# Minibinder variants against a Ralstonia pseudosolanacearum DUF6911 family protein

The target is a DUF6911 family protein from Ralstonia pseudosolanacearum.

Target sequence: MKVTFGGYVIGSNEARNKLPLVINPSSEEISKRVFAVSGGVGVLAMRPDPAPEFGPLELTLYAEGGRFLLLLTEISEDGECNVRTLTNEDAASDFVSILGEMYPAKAVTSNSILVCSVFVEFSKVGDVSSGLMN

Starting binder sequence: QLDRSSKMFILLLDFLRRDFFPPVLNVRFLNARGRPVRVKMRRDRRRPGYYTVEVNGRTYTLDREEARAFLRRVFGGQ

The predicted pose of the binder on its target:
Amino acid sequence: MKVTFGGYVIGSNEARNKLPLVINPSSEEISKRVFAVSGGVGVLAMRPDPAPEFGPLELTLYAEGGRFLLLLTEISEDGECNVRTLTNEDAASDFVSILGEMYPAKAVTSNSILVCSVFVEFSKVGDVSSGLMN
Amino acid sequence: QLDRSSKMFILLLDFLRRDFFPPVLNVRFLNARGRPVRVKMRRDRRRPGYYTVEVNGRTYTLDREEARAFLRRVFGGQ
Repeated sequence: MKVTFGGYVIGSNEARNKLPLVINPSSEEISKRVFAVSGGVGVLAMRPDPAPEFGPLELTLYAEGGRFLLLLTEISEDGECNVRTLTNEDAASDFVSILGEMYPAKAVTSNSILVCSVFVEFSKVGDVSSGLMN
Repeated sequence: QLDRSSKMFILLLDFLRRDFFPPVLNVRFLNARGRPVRVKMRRDRRRPGYYTVEVNGRTYTLDREEARAFLRRVFGGQ
């Protein structure tokens, strides 16, 4: 299975610095990029290539200030789109800001190691276990 | 855990932000008043920074901030 891994980091001048697209990244490449965005602001995206007819289409990370929003976008057999998020049962019922949008804290994590493991799983099987994202 | 409507709103807002998403987003959910809503969104081919947003068959061409505000009203049951 082939996946592409891309994204961008936002520099101190607000410029988007695109990351080179990596095909079938290693766990080290994944970890390096997650840590790069964890120290600042950025977006990472992983997609199966070619895109499947249905099921998971893209795993996306929005990162700001040590906070991570991880979205798994999928398409069902009837053509409708859905999204899975990490399960963060310990979070308060408030909202946090990531890249100019407000999100429920329950969808957000500060655990970069968990984020890396989810990208590694997706890179290998094109999906993420329901115990991690639902 | 987040309910489906909250996830669909996150997904629709996400579509307004990123370049990596498929060209068309098609979702169905129940709004805050329990009524079914279908939203289809795509980036406008002619006007960068604009979106074509179809809600229950009716089409609007909106920039990002207009689309964001419009989607909030759609979820609230306007």

All structures and outcomes here reflect a model's prediction of the interface rather than a laboratory measurement.

## L to Y at position 2, L to E at position 25

With Y2 and E25, the binder greatly underperforms the starting design in silico. Y2, in the N-terminal loop, adds a hydrogen bond to target T85, but E25, in the first strand, gives up leucine's close fit against target C81. A charge probably suits that nonpolar contact poorly, although neither edit is tested alone.

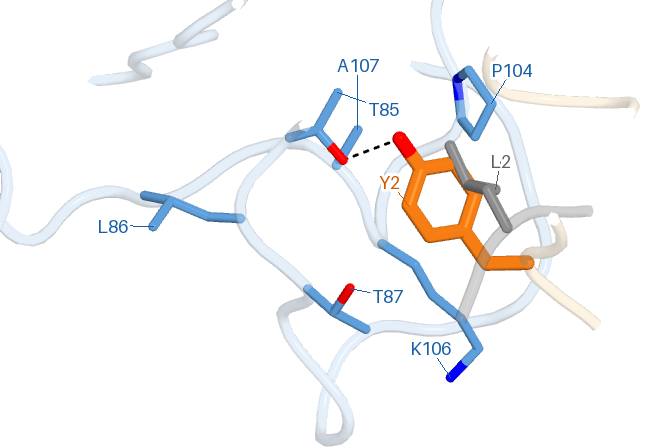
The edit to Y2, with the old side chain gray, the new one orange and target residues, including T85, P104 and A107, blue. The close-ups each come from a single predicted structure, whose polar contacts are dashed; only those that persist from model to model count as bonds in the text.

## R to Y at position 4, R to S at position 17

The variant carrying Y4 and S17 is inferior to the incumbent by the score. Y4 loses a hydrogen bond to target N82. S17 still meets target Y62 but appears too short for arginine's hydrogen bonds to target Y103 and the I98 and L99 backbone.

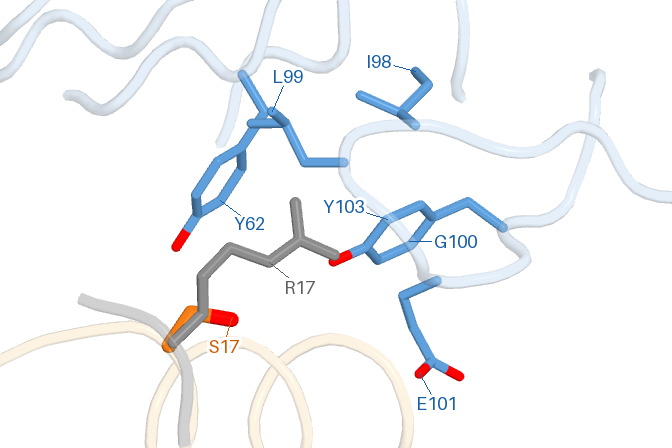
The edit to S17, with target Y62, I98, L99 and Y103.

## D to P at position 19, P to D at position 22

With P19 and D22 in its loop, the binder is predicted to bind more weakly. Position 19 has little contact to lose, whereas D22 abandons proline's nonpolar contact with target L57. Moving a proline may also reshape the loop.

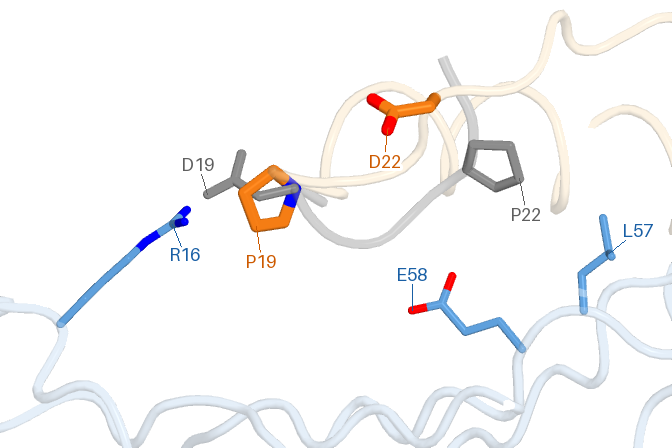
The edits to P19 and D22, with target R16, L57 and E58.

## K to Q at position 7, F to P at position 21

Q7 and P21 leave the binder level with the incumbent by the score. Q7 keeps the hydrogen bond to the target's N134 backbone and trades contact with V83 for a bond to T85. The replaced F21 only grazes the target here, so little seems to be sacrificed.

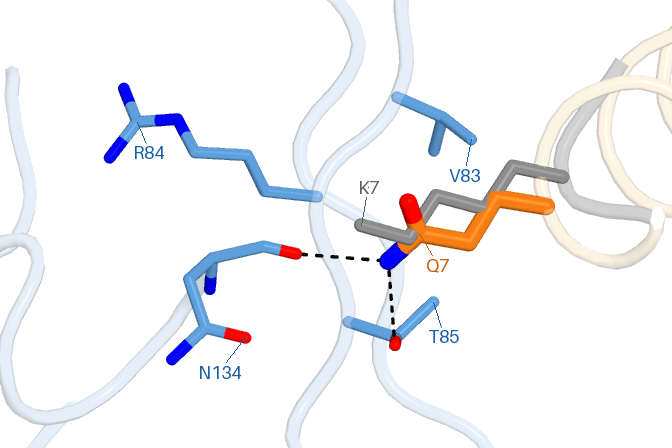
The edit to Q7, with target V83, T85 and N134.

## F to A at position 20, A to R at position 32

The variant with A20 and R32 performs much like the incumbent in silico. Neither loop position engages the target consistently before or after, which plausibly explains the tolerance.

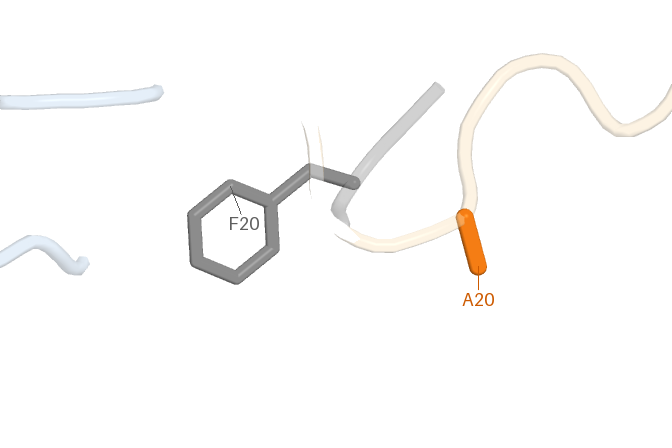
The edit to A20, with the old binder overlaid on the new pose and no target residue near enough to draw.

## K to F at position 7, R to H at position 28

Predicted binding is much weaker with F7 and H28. F7 rests against target V83, T85 and N134 but cannot donate lysine's hydrogen bond, while H28 touches target E80 without arginine's salt bridge. Contact alone appears a poor substitute for these polar interactions.

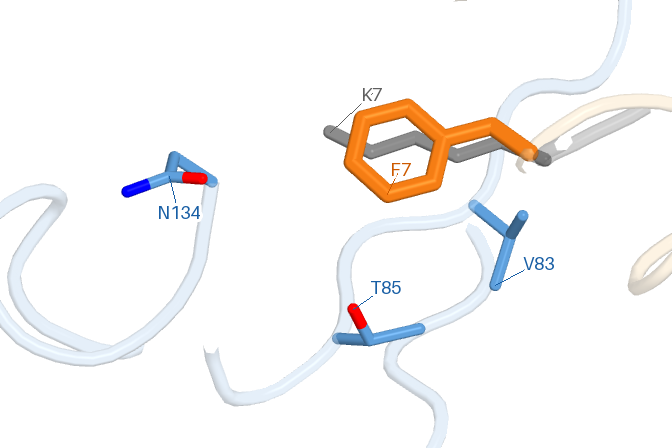
The edit to F7, with target V83, T85 and N134.

## Q to S at position 1, M to Q at position 8

The variant with S1 and Q8 outperforms the starting design in silico and becomes the incumbent. In the first helix, M8 simply leans on target N82; Q8 retains that contact and hydrogen-bonds to both N82 and the target's C81 backbone. Position 1 stays peripheral, so the new amide is the likelier contributor, though it is not isolated.

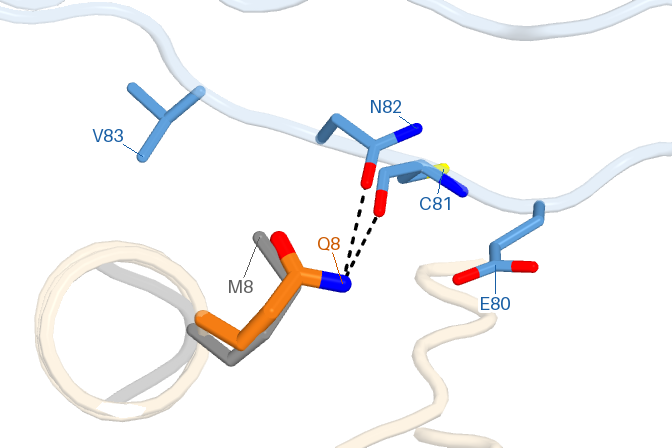
The edit to Q8, with target E80, C81, N82 and V83.

## L to R at position 13, L to R at position 25

Adding R13 and R25 makes the binder inferior by the score. R13 gains a salt bridge to target E101, and R25 stays against target C81. However, binder R72 loses its own bridge to E101, and binder R18 now lies near the like-charged target R47, possibly outweighing the gain.

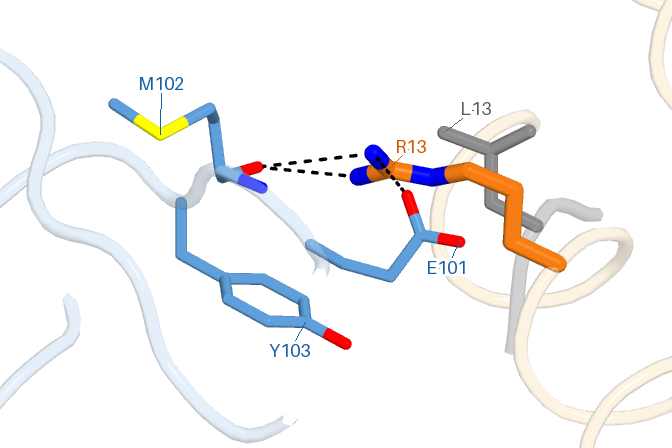
The edit to R13, with target E101, M102 and Y103.

## S to M at position 1, R to E at position 18

With M1 and E18, the variant underperforms in silico. Position 1 remains marginal. Reversing the charge at loop position 18 removes a salt bridge to target E58 and a hydrogen bond to target T73, a possible cost, and binder F21 also leaves E58.

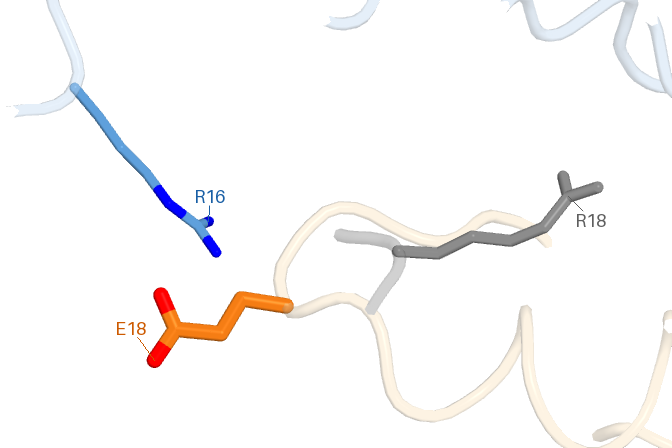
The edit to E18 near target R16, with the old binder overlaid on the new pose.

## R to E at position 18, F to Y at position 21

Paired with Y21, E18 gives a binder predicted to bind about as tightly as the incumbent. The R18 interactions disappear again, while Y21 lies against target R47 and A51. New hydrogen bonds from binder S1 to target N134 and from binder D19 to target R47 may compensate. R18 is evidently replaceable in some settings.

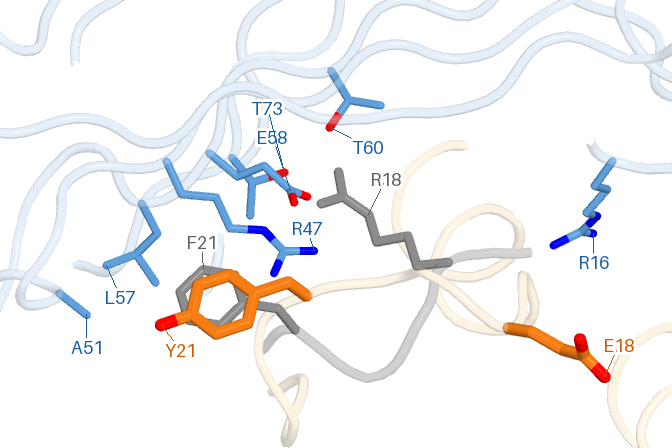
The edits to E18 and Y21, with target R16, R47, A51 and E58.

## Q to R at position 8, R to V at position 17

The binder with R8 and V17 is far inferior by the score. R8 gains a salt bridge to target E80 but drops the bond to the C81 backbone. V17 only brushes target Y62, forfeiting hydrogen bonds to target I98, L99 and Y103. As with serine, a short side chain at position 17 probably lacks the necessary reach.

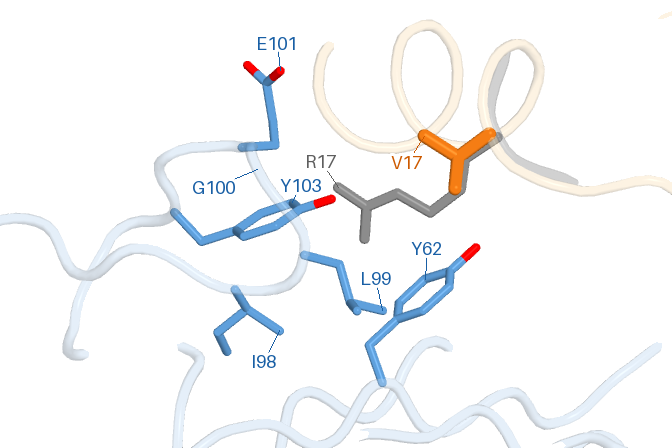
The edit to V17, with target Y62, I98, L99 and Y103.

## L to R at position 11, F to D at position 21

R11 and D21 sharply weaken predicted binding. In the first helix, L11 fits against target C81, N82 and V83; R11 keeps V83 but shifts toward target T73. D21 loses the ring's contacts with target R47, A51, L57 and E58. Both edits replace a hydrophobic contact residue with a charge, and either could be responsible.

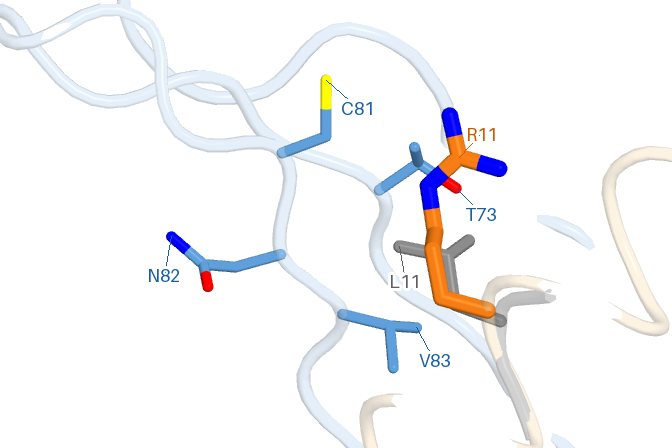
The edit to R11, with target T73, C81, N82 and V83.

## L to F at position 11, R to K at position 68

The variant with F11 and K68 underperforms by a wide margin in silico. F11 keeps leucine's partners and adds target T73, and K68, in the second helix, preserves the salt bridge to target E101. These contacts do not explain the drop. The bulkier ring may disturb its helix, since binder R4 loses its bridge to target E80 and binder K7 leaves target V83.

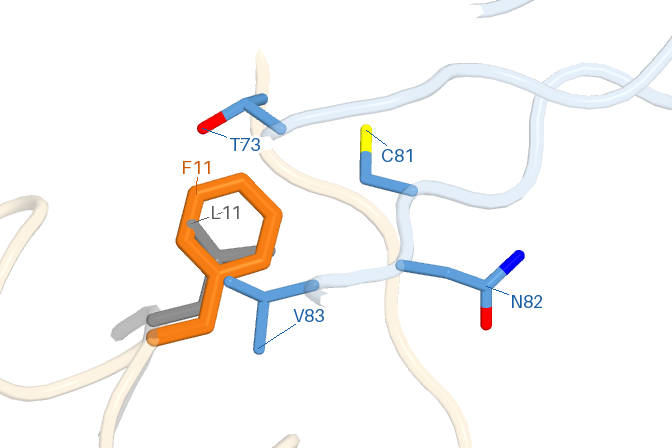
The edit to F11, with target T73, C81, N82 and V83.

## F to W at position 21, V to Y at position 27

With W21 and Y27, the binder is predicted to bind far more weakly. W21 retains most of phenylalanine's partners. Strand position 27 moves from target C81 to E80, and binder Q8 loses its bond to the C81 backbone, suggesting that tyrosine is too large there.

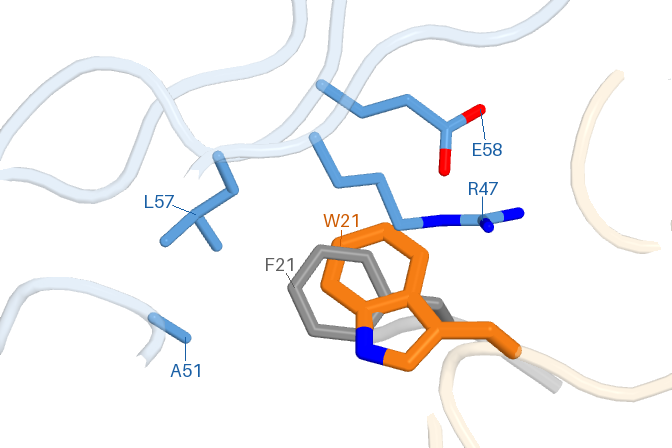
The edit to W21, with target R47, A51, L57 and E58.

## F to M at position 21, L to M at position 25

By the score, the variant with M21 and M25 is comparable to the incumbent. M25 preserves the nonpolar contact with target C81. M21 loses the ring's contacts, but binder F20 now meets target R47 and may partly stand in.

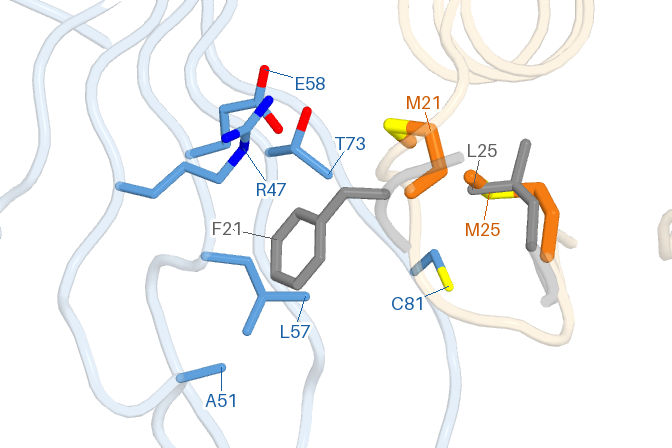
The edits to M21 and M25, with target R47, L57, T73 and C81.

## D to Y at position 14, L to M at position 25

Y14 and M25 bring no clear change in silico. In the first helix, Y14 exchanges aspartate's hydrogen bond to target Y62 for one to target E58, while M25 again covers target C81. Binder R4 and Q8 lose hydrogen bonds, perhaps cancelling any benefit.

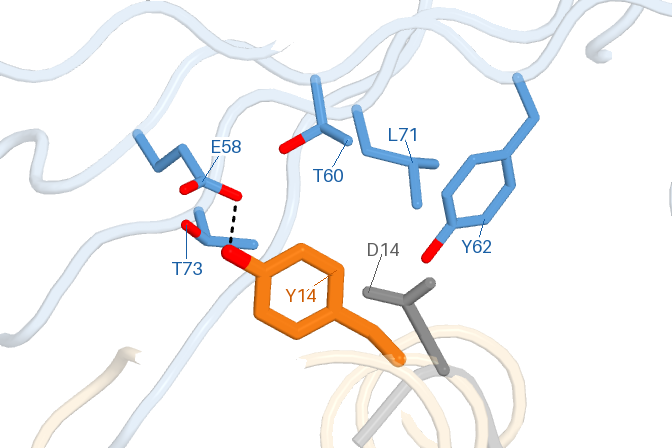
The edit to Y14, with target E58, T60, Y62 and L71.

## D to K at position 14, F to Y at position 21

The variant with K14 and Y21 is predicted to bind more tightly and becomes the incumbent. K14 forms a salt bridge with target E58, which binder R18 relinquishes, and hydrogen-bonds to target T60 while staying against L71. Y21 lies along target R47, L57 and E58, much as phenylalanine does. Lysine's length and charge plausibly suit this partly acidic site, but the gain belongs to the pair.

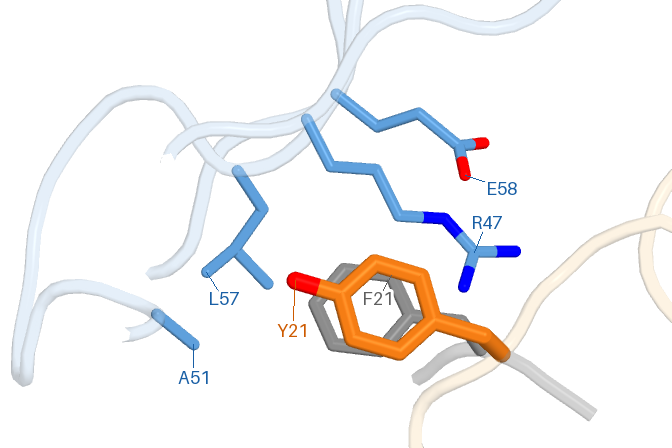
The edit to Y21, with target R47, A51, L57 and E58.

## F to G at position 20, Y to I at position 21

G20 and I21 leave the binder far inferior by the score. The loop loses F20's contacts with target T73 and C81 and Y21's with target R47, L57 and E58. Binder N26 also loses its backbone pairing with C81, suggesting that a more flexible loop lacking both rings unsettles the adjoining strand.

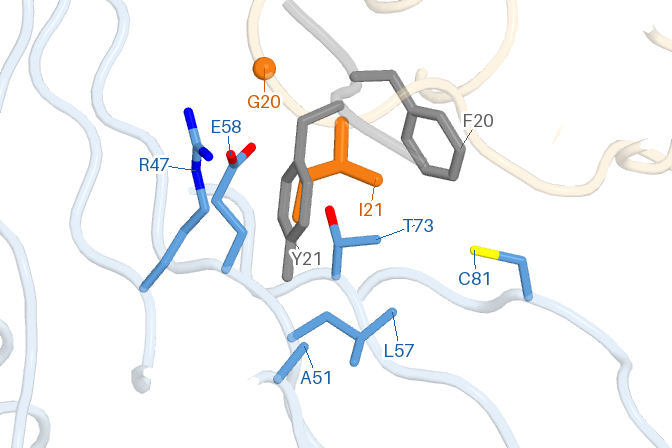
The edits to G20 and I21, with target R47, L57, E58, T73 and C81.

## F to T at position 20, F to H at position 75

With T20 and H75, the variant outperforms the incumbent in silico, and both edits are kept. T20 gives up contact with target T73 and C81, and position 75, in the second helix, has no lasting contact either way. Binder R28 gains a salt bridge to target E80, but contacts at the edited positions do not explain the improvement.

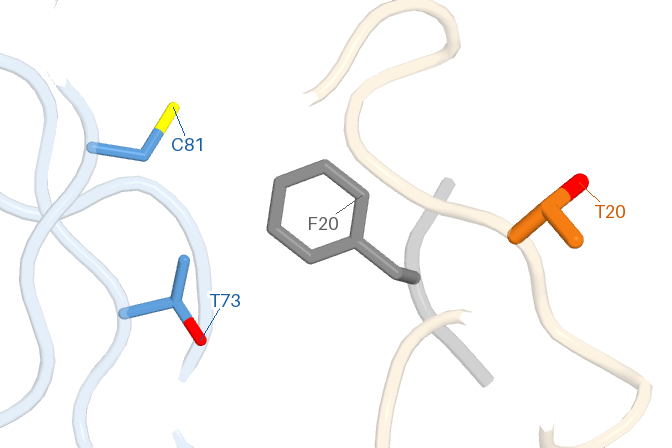
The edit to T20, with target T73 and C81.

## The final design and what the target favors

The best design carries S1, Q8, K14, T20, Y21 and H75. It is far superior to the start by the score, and its interface is predicted with confidence.

Final binder sequence: SLDRSSKQFILLLKFLRRDTYPPVLNVRFLNARGRPVRVKMRRDRRRPGYYTVEVNGRTYTLDREEARAFLRRVHGGQ

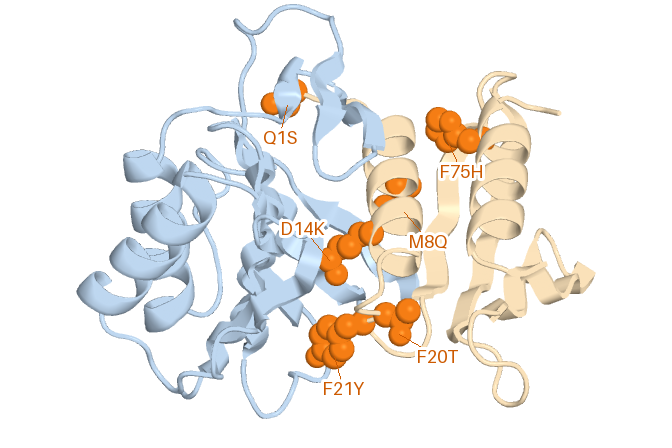
The final complex, with the target pale blue, the binder pale orange and side chains that differ from the start as orange spheres.

Because every variant pairs its edits, preferences at individual positions are inferences. Around target C81 to V83, the predictions favor moderately sized nonpolar binder residues: L11, V27, and leucine or methionine at position 25. Polar interactions surround them. Binder Q8 and the N26 backbone bond to the target's C81 backbone, a donor at position 7 reaches target N134, and binder R4 and R28 pair with target E80.

Elsewhere, the predictions favor long, positive binder side chains: K14 for target E58, R17 for target L99 and Y103, and R68 for target E101. Binder Y21 covers target R47 and L57, although a ring there is sometimes dispensable, and position 20 needs no direct contact.

The changes to avoid are those that accompany large predicted losses: a charge or ring at position 11, an acid at 25, a bulky ring at 27, a short side chain at 17, joint loss of the polar interactions at 7 and 28, and removal of both rings at 20 and 21.